# A minibinder against the strand edge and helical face of a KGK domain protein

A tyrosine stood at the centre of the site on the target, a KGK domain protein from Nostocaceae. It projected from the strand that paired with an 87-residue minibinder, and it was touched by both the binder's first strand and its helix. Every structure and binding effect described here was computed rather than measured.

Target sequence: MNYKTTPLDMDDVVLCGEDTFKVSRLKQLIRFDIETKWNKGTYDQTKQKFDGYVNSLMRNVSIGNSSIYVQEVEYRLSMKCEILKIGGKNWQKGQMEIQVSVVPTGKKPEYTVSLEFYPDEIIDMESPLDDLRKKIKTNL

Starting binder: GVRLTVTLTDIATGNTATVDIEIEDDEDDDDYQIVRIRLRFETFDGEEFENEFEVPKKRFNFSSFRDLWDNLFSILIGVFLALRLRN

This is the structural model for those sequences.
Amino acid sequence: MNYKTTPLDMDDVVLCGEDTFKVSRLKQLIRFDIETKWNKGTYDQTKQKFDGYVNSLMRNVSIGNSSIYVQEVEYRLSMKCEILKIGGKNWQKGQMEIQVSVVPTGKKPEYTVSLEFYPDEIIDMESPLDDLRKKIKTNL
Amino acid sequence: GVRLTVTLTDIATGNTATVDIEIEDDEDDDDYQIVRIRLRFETFDGEEFENEFEVPKKRFNFSSFRDLWDNLFSILIGVFLALRLRN
């Protein structure tokens, strides 16, 4: 049995915790918020002064003797949600994956937001009784 | 469960750094649940460096999407500030 993502349309509705969003609005809010956060200032509390911007902090990362000059940042958030497909009658429970890609190059970083939904249950599986009833109707 | 994975890539060398923030979702004991933070650095030739930190989940409000998103970013920024302040 294969897991499949359910495509999300811009007018579908997502319930995340206590919040409800149209997919298009959620994507816009995430894009705006990541841009805002990347351009935020940071403070060094030991020196009690401005310590540069988040985008500079994440451009060069050192661990031990190794370093990374960052050319791509990928945020991948997985969380429980429910969706209501446009034209649908019932909420479907599952996991939403929010992927944000930041390419901090040139004078204007590129931001890409995508959403995918992984349902908890495969709804297309029919019960044995429903399948049997269909066969009786067809073969009469 | 809630998990944020942030991957920083140096395309020229193939080195990566990953911060994995996982919020425990065990229904049996909410008072002792944790937020687990894993930092991993990988070189292109397979060397790895890892650290792991745990913070009580109750230090944070995760009830709304906005609070969840903002708190995950605050944790992430704190990790990178700590890395830069190493002396």

That tyrosine, Tyr75, lay in a stretch from Gln71 to Ser78 that formed backbone hydrogen bonds with the binder. The binder's helix covered a largely hydrophobic surface alongside, while its sheet met target Ile63 and Ile68. A script chose the mutations, and each step was compared with the baseline, the best design up to that point.

## The helix and the paired strand

With F49W/F65R/D70T, the predicted association with the target deteriorated sharply. Binder Phe65 had nestled among target Phe21, Leu26, Ile30, Met79 and Ile98, whereas arginine lay against Cys16 and Gly17. Binder Thr70 lacked the aspartate's salt bridge to target Lys37, and Trp49 only grazed target Ile63. Vacating the hydrophobic pocket was a plausible cost, although the three effects could not be separated.

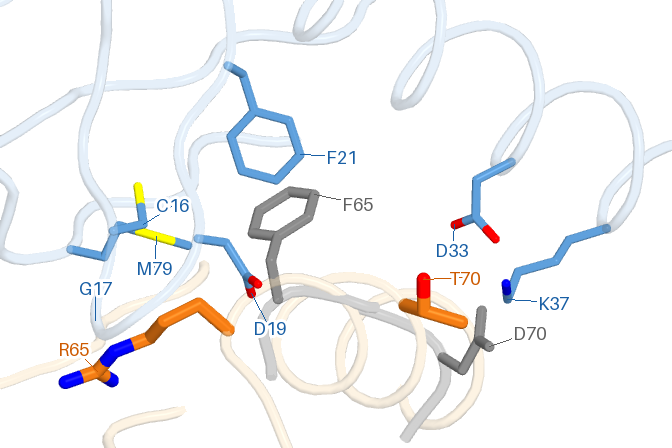
F65R/D70T, with old side chains in gray, new ones in orange, and target Cys16, Gly17, Asp19, Phe21, Asp33, Lys37 and Met79 in blue. Throughout, dashed lines are the polar contacts of just the one model drawn; the text goes by what most predictions agree on, which may be fewer bonds.

Were T7V adopted, the model indicated, the target would be held far more weakly. The backbone of binder Thr7 had paired with target Glu74, but Val7 paired with Gln71 and Glu72, and binder Arg3 moved from target Ser78 to Arg76. Replacing a hydroxyl with a methyl thus appeared to slip the strand by about two residues, for reasons the contacts did not reveal.

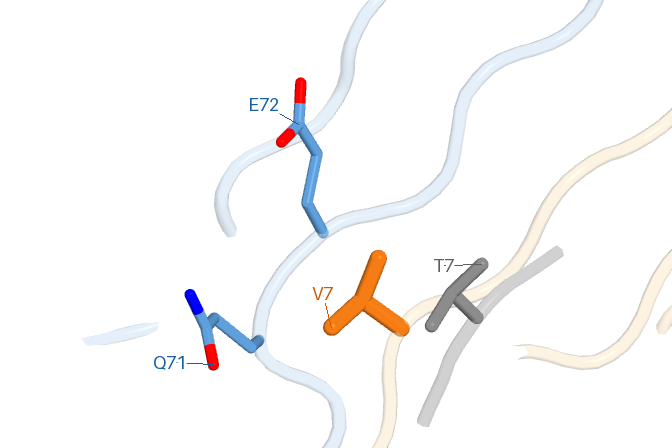
T7V beside target Gln71 and Glu72, with the old binder laid onto the new pose.

Engineered into the baseline's second strand, A17Y greatly loosened modelled binding. Alanine had scarcely reached target Ile68, while tyrosine rested on both Ile63 and Ile68. However, binder Leu8 lost target Val70, and binder Ile11 lost its backbone hydrogen bond to Gln71, suggesting that the larger side chain disturbed the neighbouring strand.

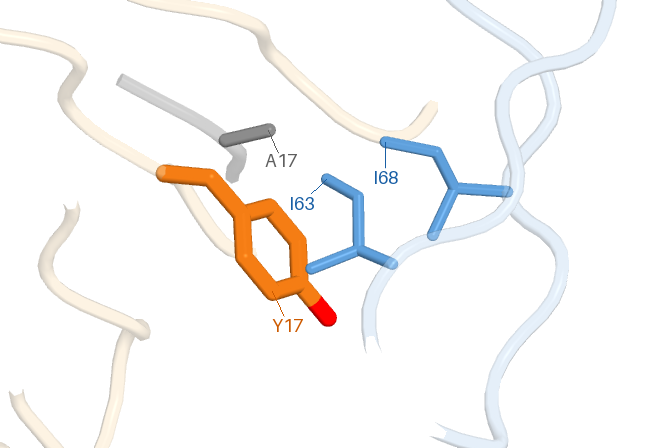
A17Y with target Ile63 and Ile68.

If V6N/D25E/R84A was introduced, binding was expected to weaken. Binder Asn6 kept valine's contact with target Tyr75 and added a hydrogen bond to the Glu74 backbone, but set a polar amide against the ring. Ala84, in the binder's helix, surrendered arginine's salt bridge and hydrogen bond to target Asp51, while loop position 25 had no lasting contact in either form. Either of the interface mutations could have been responsible.

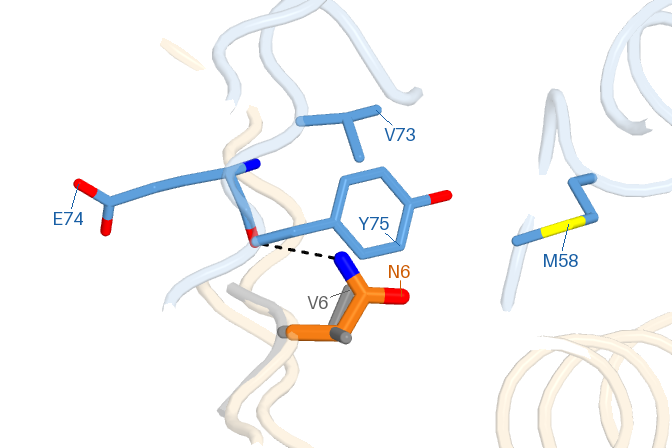
V6N among target Met58, Val73, Glu74 and Tyr75.

The computation for T5N/L8N/F80L gave much weaker binding. Previously, binder Thr5 had paired with target Arg76, Leu8 had touched Val70 and Val73, and Phe80 had covered Leu57, Met58 and Val61. The variant could not be placed reliably, so its contacts were unknown. A polar asparagine in the hydrophobic seat of Leu8 was one possible cause.

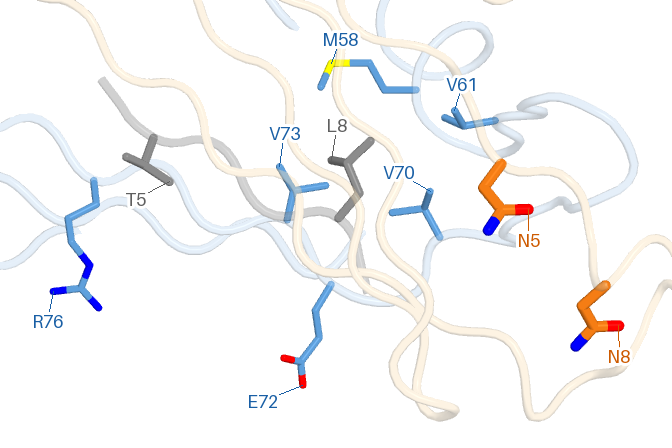
T5N/L8N laid onto the earlier design's pose, near target Met58, Val61, Val70, Glu72, Val73 and Arg76.

With A12T/D25E/W69Y, the modelled association again fell steeply. Binder Ala12 had bonded through its backbone to target Gln71, and Trp69 had lain against target Ile30 and Leu77 while hydrogen bonding to Asp33. Tyrosine may have been unable to fill both roles of the indole, but no dependable pose emerged to test this. The starting design remained the baseline.

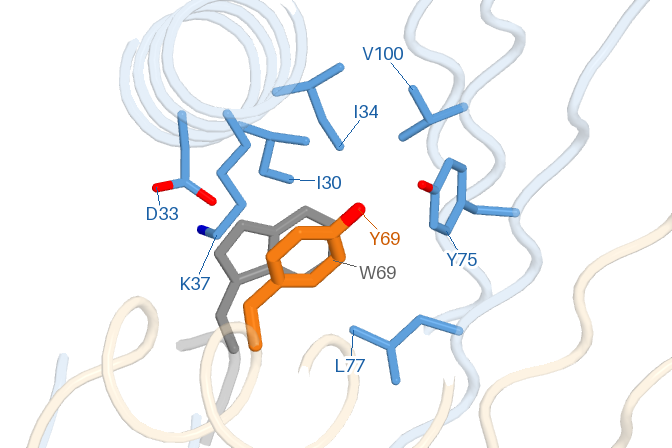
W69Y with target Ile30, Asp33, Ile34, Lys37, Tyr75, Leu77 and Val100.

## The C-terminal end of the helix

Were F80L adopted alone, the target was predicted to be held more tightly. Leucine retained the phenylalanine's contacts with target Leu57 and Met58, though not with Val61 in this model, and binder Arg84 lost its bonds to target Asp51. These losses did not explain the gain; perhaps the smaller aliphatic side chain fitted more easily. F80L was carried forward.

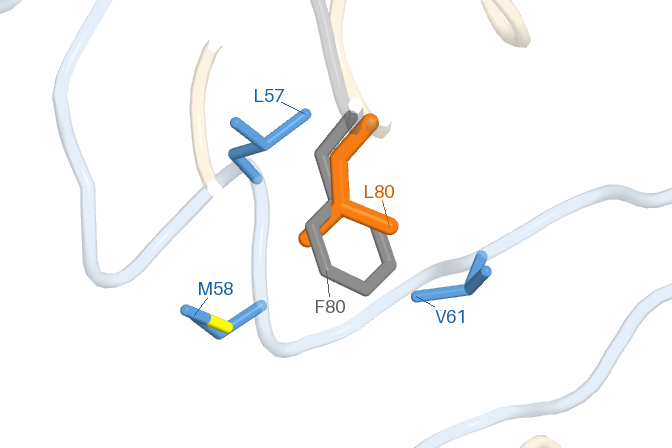
F80L beside target Leu57, Met58 and Val61.

Built into this new baseline, R86L loosened predicted binding. Neither residue at this position near the binder's end made a persistent target contact. Binder Arg84 regained its salt bridge to target Asp51 and Phe73 lost target Ile34, which offered no clear explanation. The mutation was dropped.

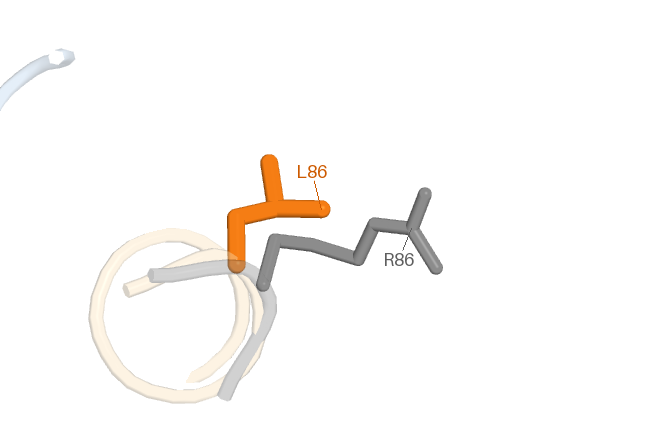
R86L, with no target residue near enough to be drawn.

When L81K was introduced, computed binding improved. Binder Leu81 had touched only target Leu57. Lysine kept that contact, formed a salt bridge with Asp51, and hydrogen bonded to Thr42 and the backbone of Tyr43. It seemed suited to this border of the hydrophobic surface, where its methylenes could replace leucine while its amine reached polar partners. L81K joined F80L in the baseline.

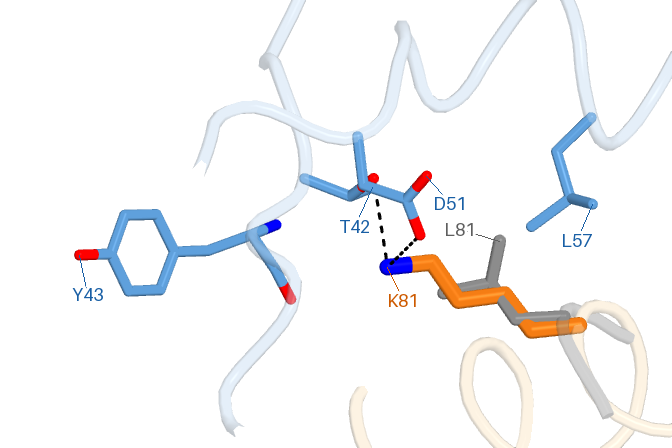
L81K with target Thr42, Tyr43, Asp51 and Leu57.

## Hydrophobic contacts of the strand and helix

Calculated for L8V, binding was far weaker. In the baseline, binder Leu8 met target Met58, Val70 and Val73; valine kept the latter two but exchanged Met58 for Val61 and Ile68. Binder Ile11 and Ala12 also lost their backbone hydrogen bonds to target Gln71. Hydrophobicity alone was apparently insufficient here, and leucine's shape probably mattered.

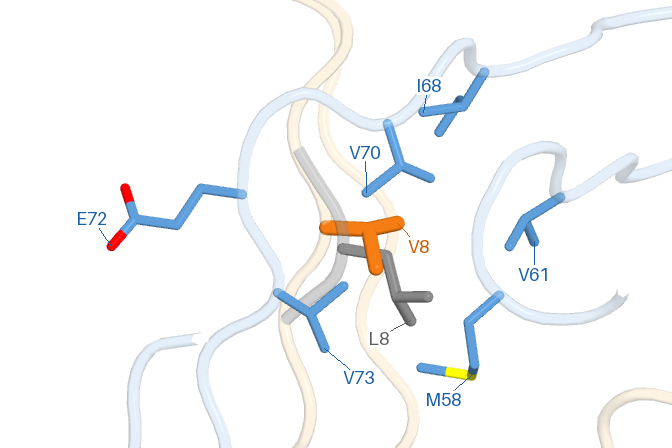
L8V among target Met58, Val61, Ile68, Val70, Glu72 and Val73.

With F65Q, the predicted association deteriorated severely. Glutamine retained target Leu77 and Met79 but lost the ring's contacts with Phe21, Leu26, Ile30 and Ile98, along with the backbone hydrogen bond to Asp19. The binder's strand also slid out of register. This single mutation supported the inference from the earlier arginine variant that the pocket disfavoured polar side chains.

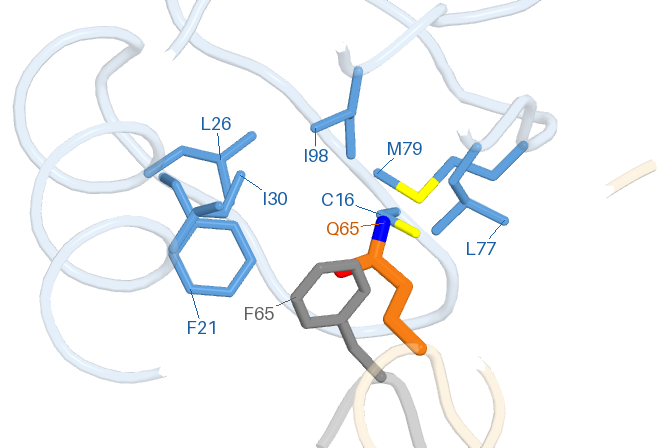
F65Q with target Cys16, Phe21, Leu26, Ile30, Leu77, Met79 and Ile98.

Had L8F/D10N/N61P been adopted, the modelled hold on the target would have been much weaker. Binder Phe8 met target Val61, Ile68 and Val70, abandoning Met58 and Val73. Asn10 bonded to target Ser66 instead of the Tyr69 backbone, loop position 61 still had no stable contact, and the strand register shifted again. The ring may have fitted leucine's place poorly, but this step did not isolate it. None of the three was kept.

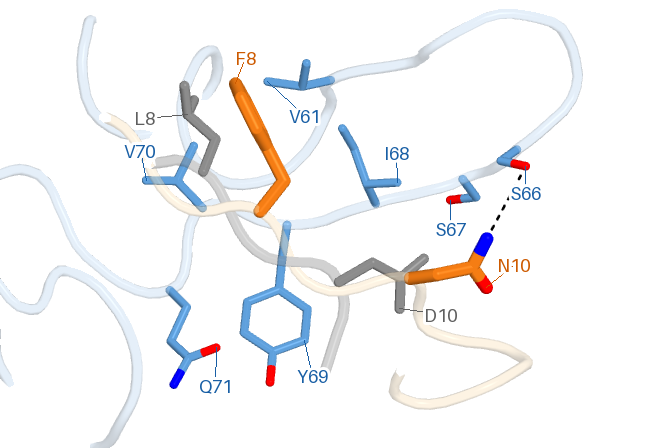
L8F/D10N near target Val61, Ser66, Ile68, Tyr69 and Val70, with the old binder laid onto the new pose.

## The sheet face and the rim

Engineered into the baseline, V2T/D10N/T43F tightened predicted binding. In the binder's third strand, Thr43 had made no consistent contact, whereas Phe43 lay against target Ile63, Ser66 and Ile68. Asn10 preserved aspartate's hydrogen bond to the target Tyr69 backbone, though not its packing, and position 2 still only brushed the target. Covering the two isoleucines was an attractive explanation, but the gain belonged to the set, and all three were carried forward.

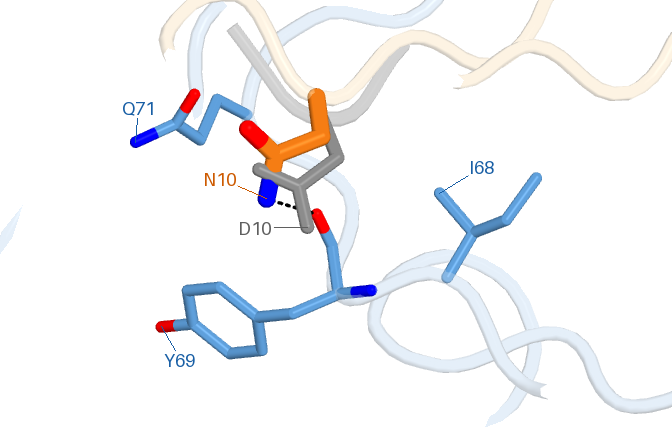
D10N beside target Ile68, Tyr69 and Gln71.

If R84I was introduced, binding was expected to stay about the same. Isoleucine maintained arginine's contact with target Leu57 but lost its hydrogen bond to the Ser56 backbone, which suggested that this bond contributed little. The baseline kept Arg84.

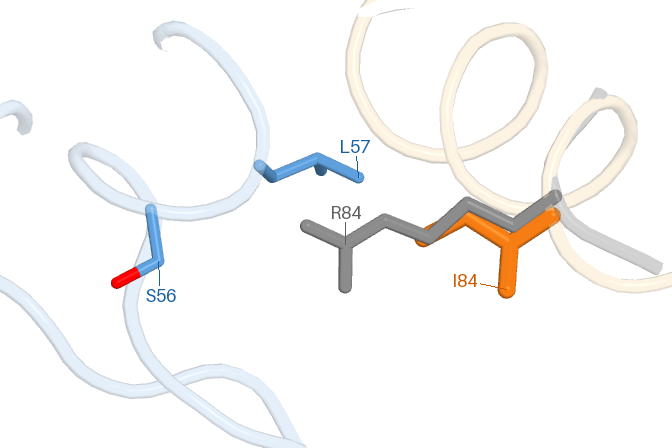
R84I with target Ser56 and Leu57.

The computation for L4M showed essentially unaltered binding. Leu4, in the binder's paired strand, had touched target Tyr75 and Leu77, while methionine touched only Leu77. A hydrophobic residue of similar size seemed acceptable here, but the mutation was not retained.

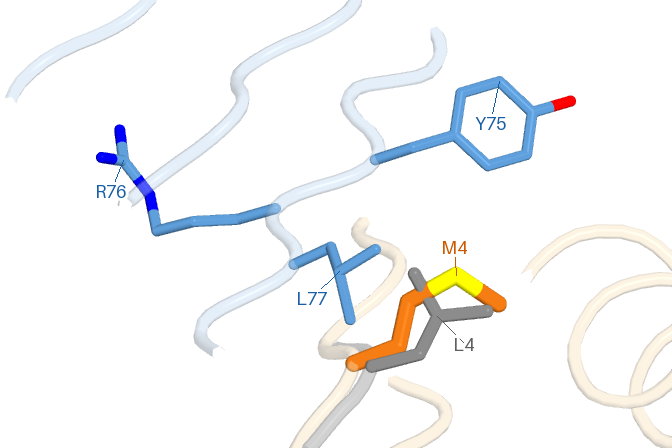
L4M alongside target Tyr75, Arg76 and Leu77.

With T5L/I11L/A17F, the predicted association seemed to hold. Binder Leu5 preserved the backbone pairing with target Arg76, and Leu11 reproduced isoleucine's contacts with Gln71 and Glu72. Phe17 settled on target Val61, which alanine had only skimmed. Bulk alone therefore seemed not to explain the earlier A17Y result, although the surrounding sequence also differed. The baseline was left unchanged.

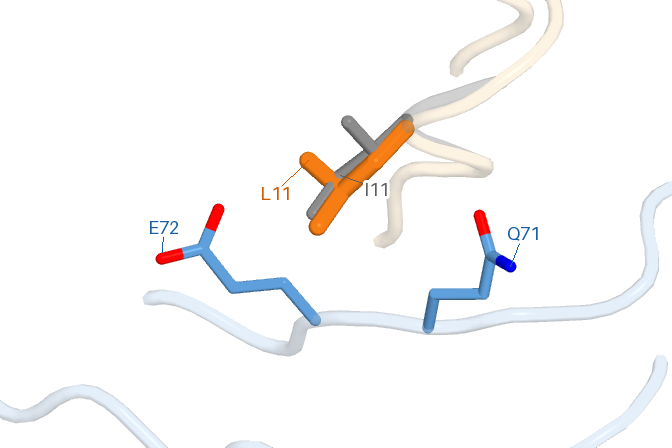
I11L beside target Gln71 and Glu72.

## The interface as a whole

The best design carried V2T/D10N/T43F/F80L/L81K and was predicted to bind far more strongly than the starting design, with a confidently modelled interface.

Final binder: GTRLTVTLTNIATGNTATVDIEIEDDEDDDDYQIVRIRLRFEFFDGEEFENEFEVPKKRFNFSSFRDLWDNLFSILIGVLKALRLRN

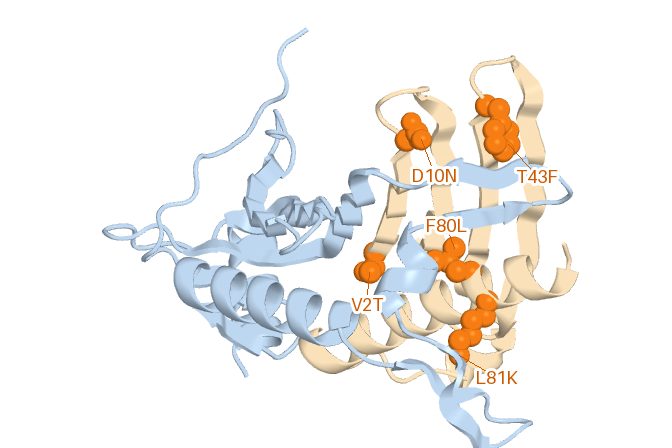
The whole final complex, with the target in pale blue, the binder in pale orange, and side chains that differ from the start as orange spheres.

The predictions favoured a binder whose residues 3 to 9 paired in register with target Ser78 to Gln71, with threonine at position 7 and leucine at position 8. On the binder's helix, they favoured phenylalanine at 65 in the hydrophobic pocket, leucine at 80 against target Leu57 and Met58, and lysine at 81 reaching target Thr42 and Asp51. Binder Val6, Trp69, Phe73 and Leu76 surrounded target Tyr75, and an aromatic residue at 43 probably helped to cover target Ile63 and Ile68.

Binder positions 4, 5, 11 and 84 tolerated the hydrophobic replacements tried in the best design. The models argued against polar residues at 65, departures from leucine at 8, valine at 7, tyrosine at 17 and leucine at 86. Every variant seen to shift the strand register was predicted to bind far more weakly, so new contacts appeared worthwhile only when that pairing survived.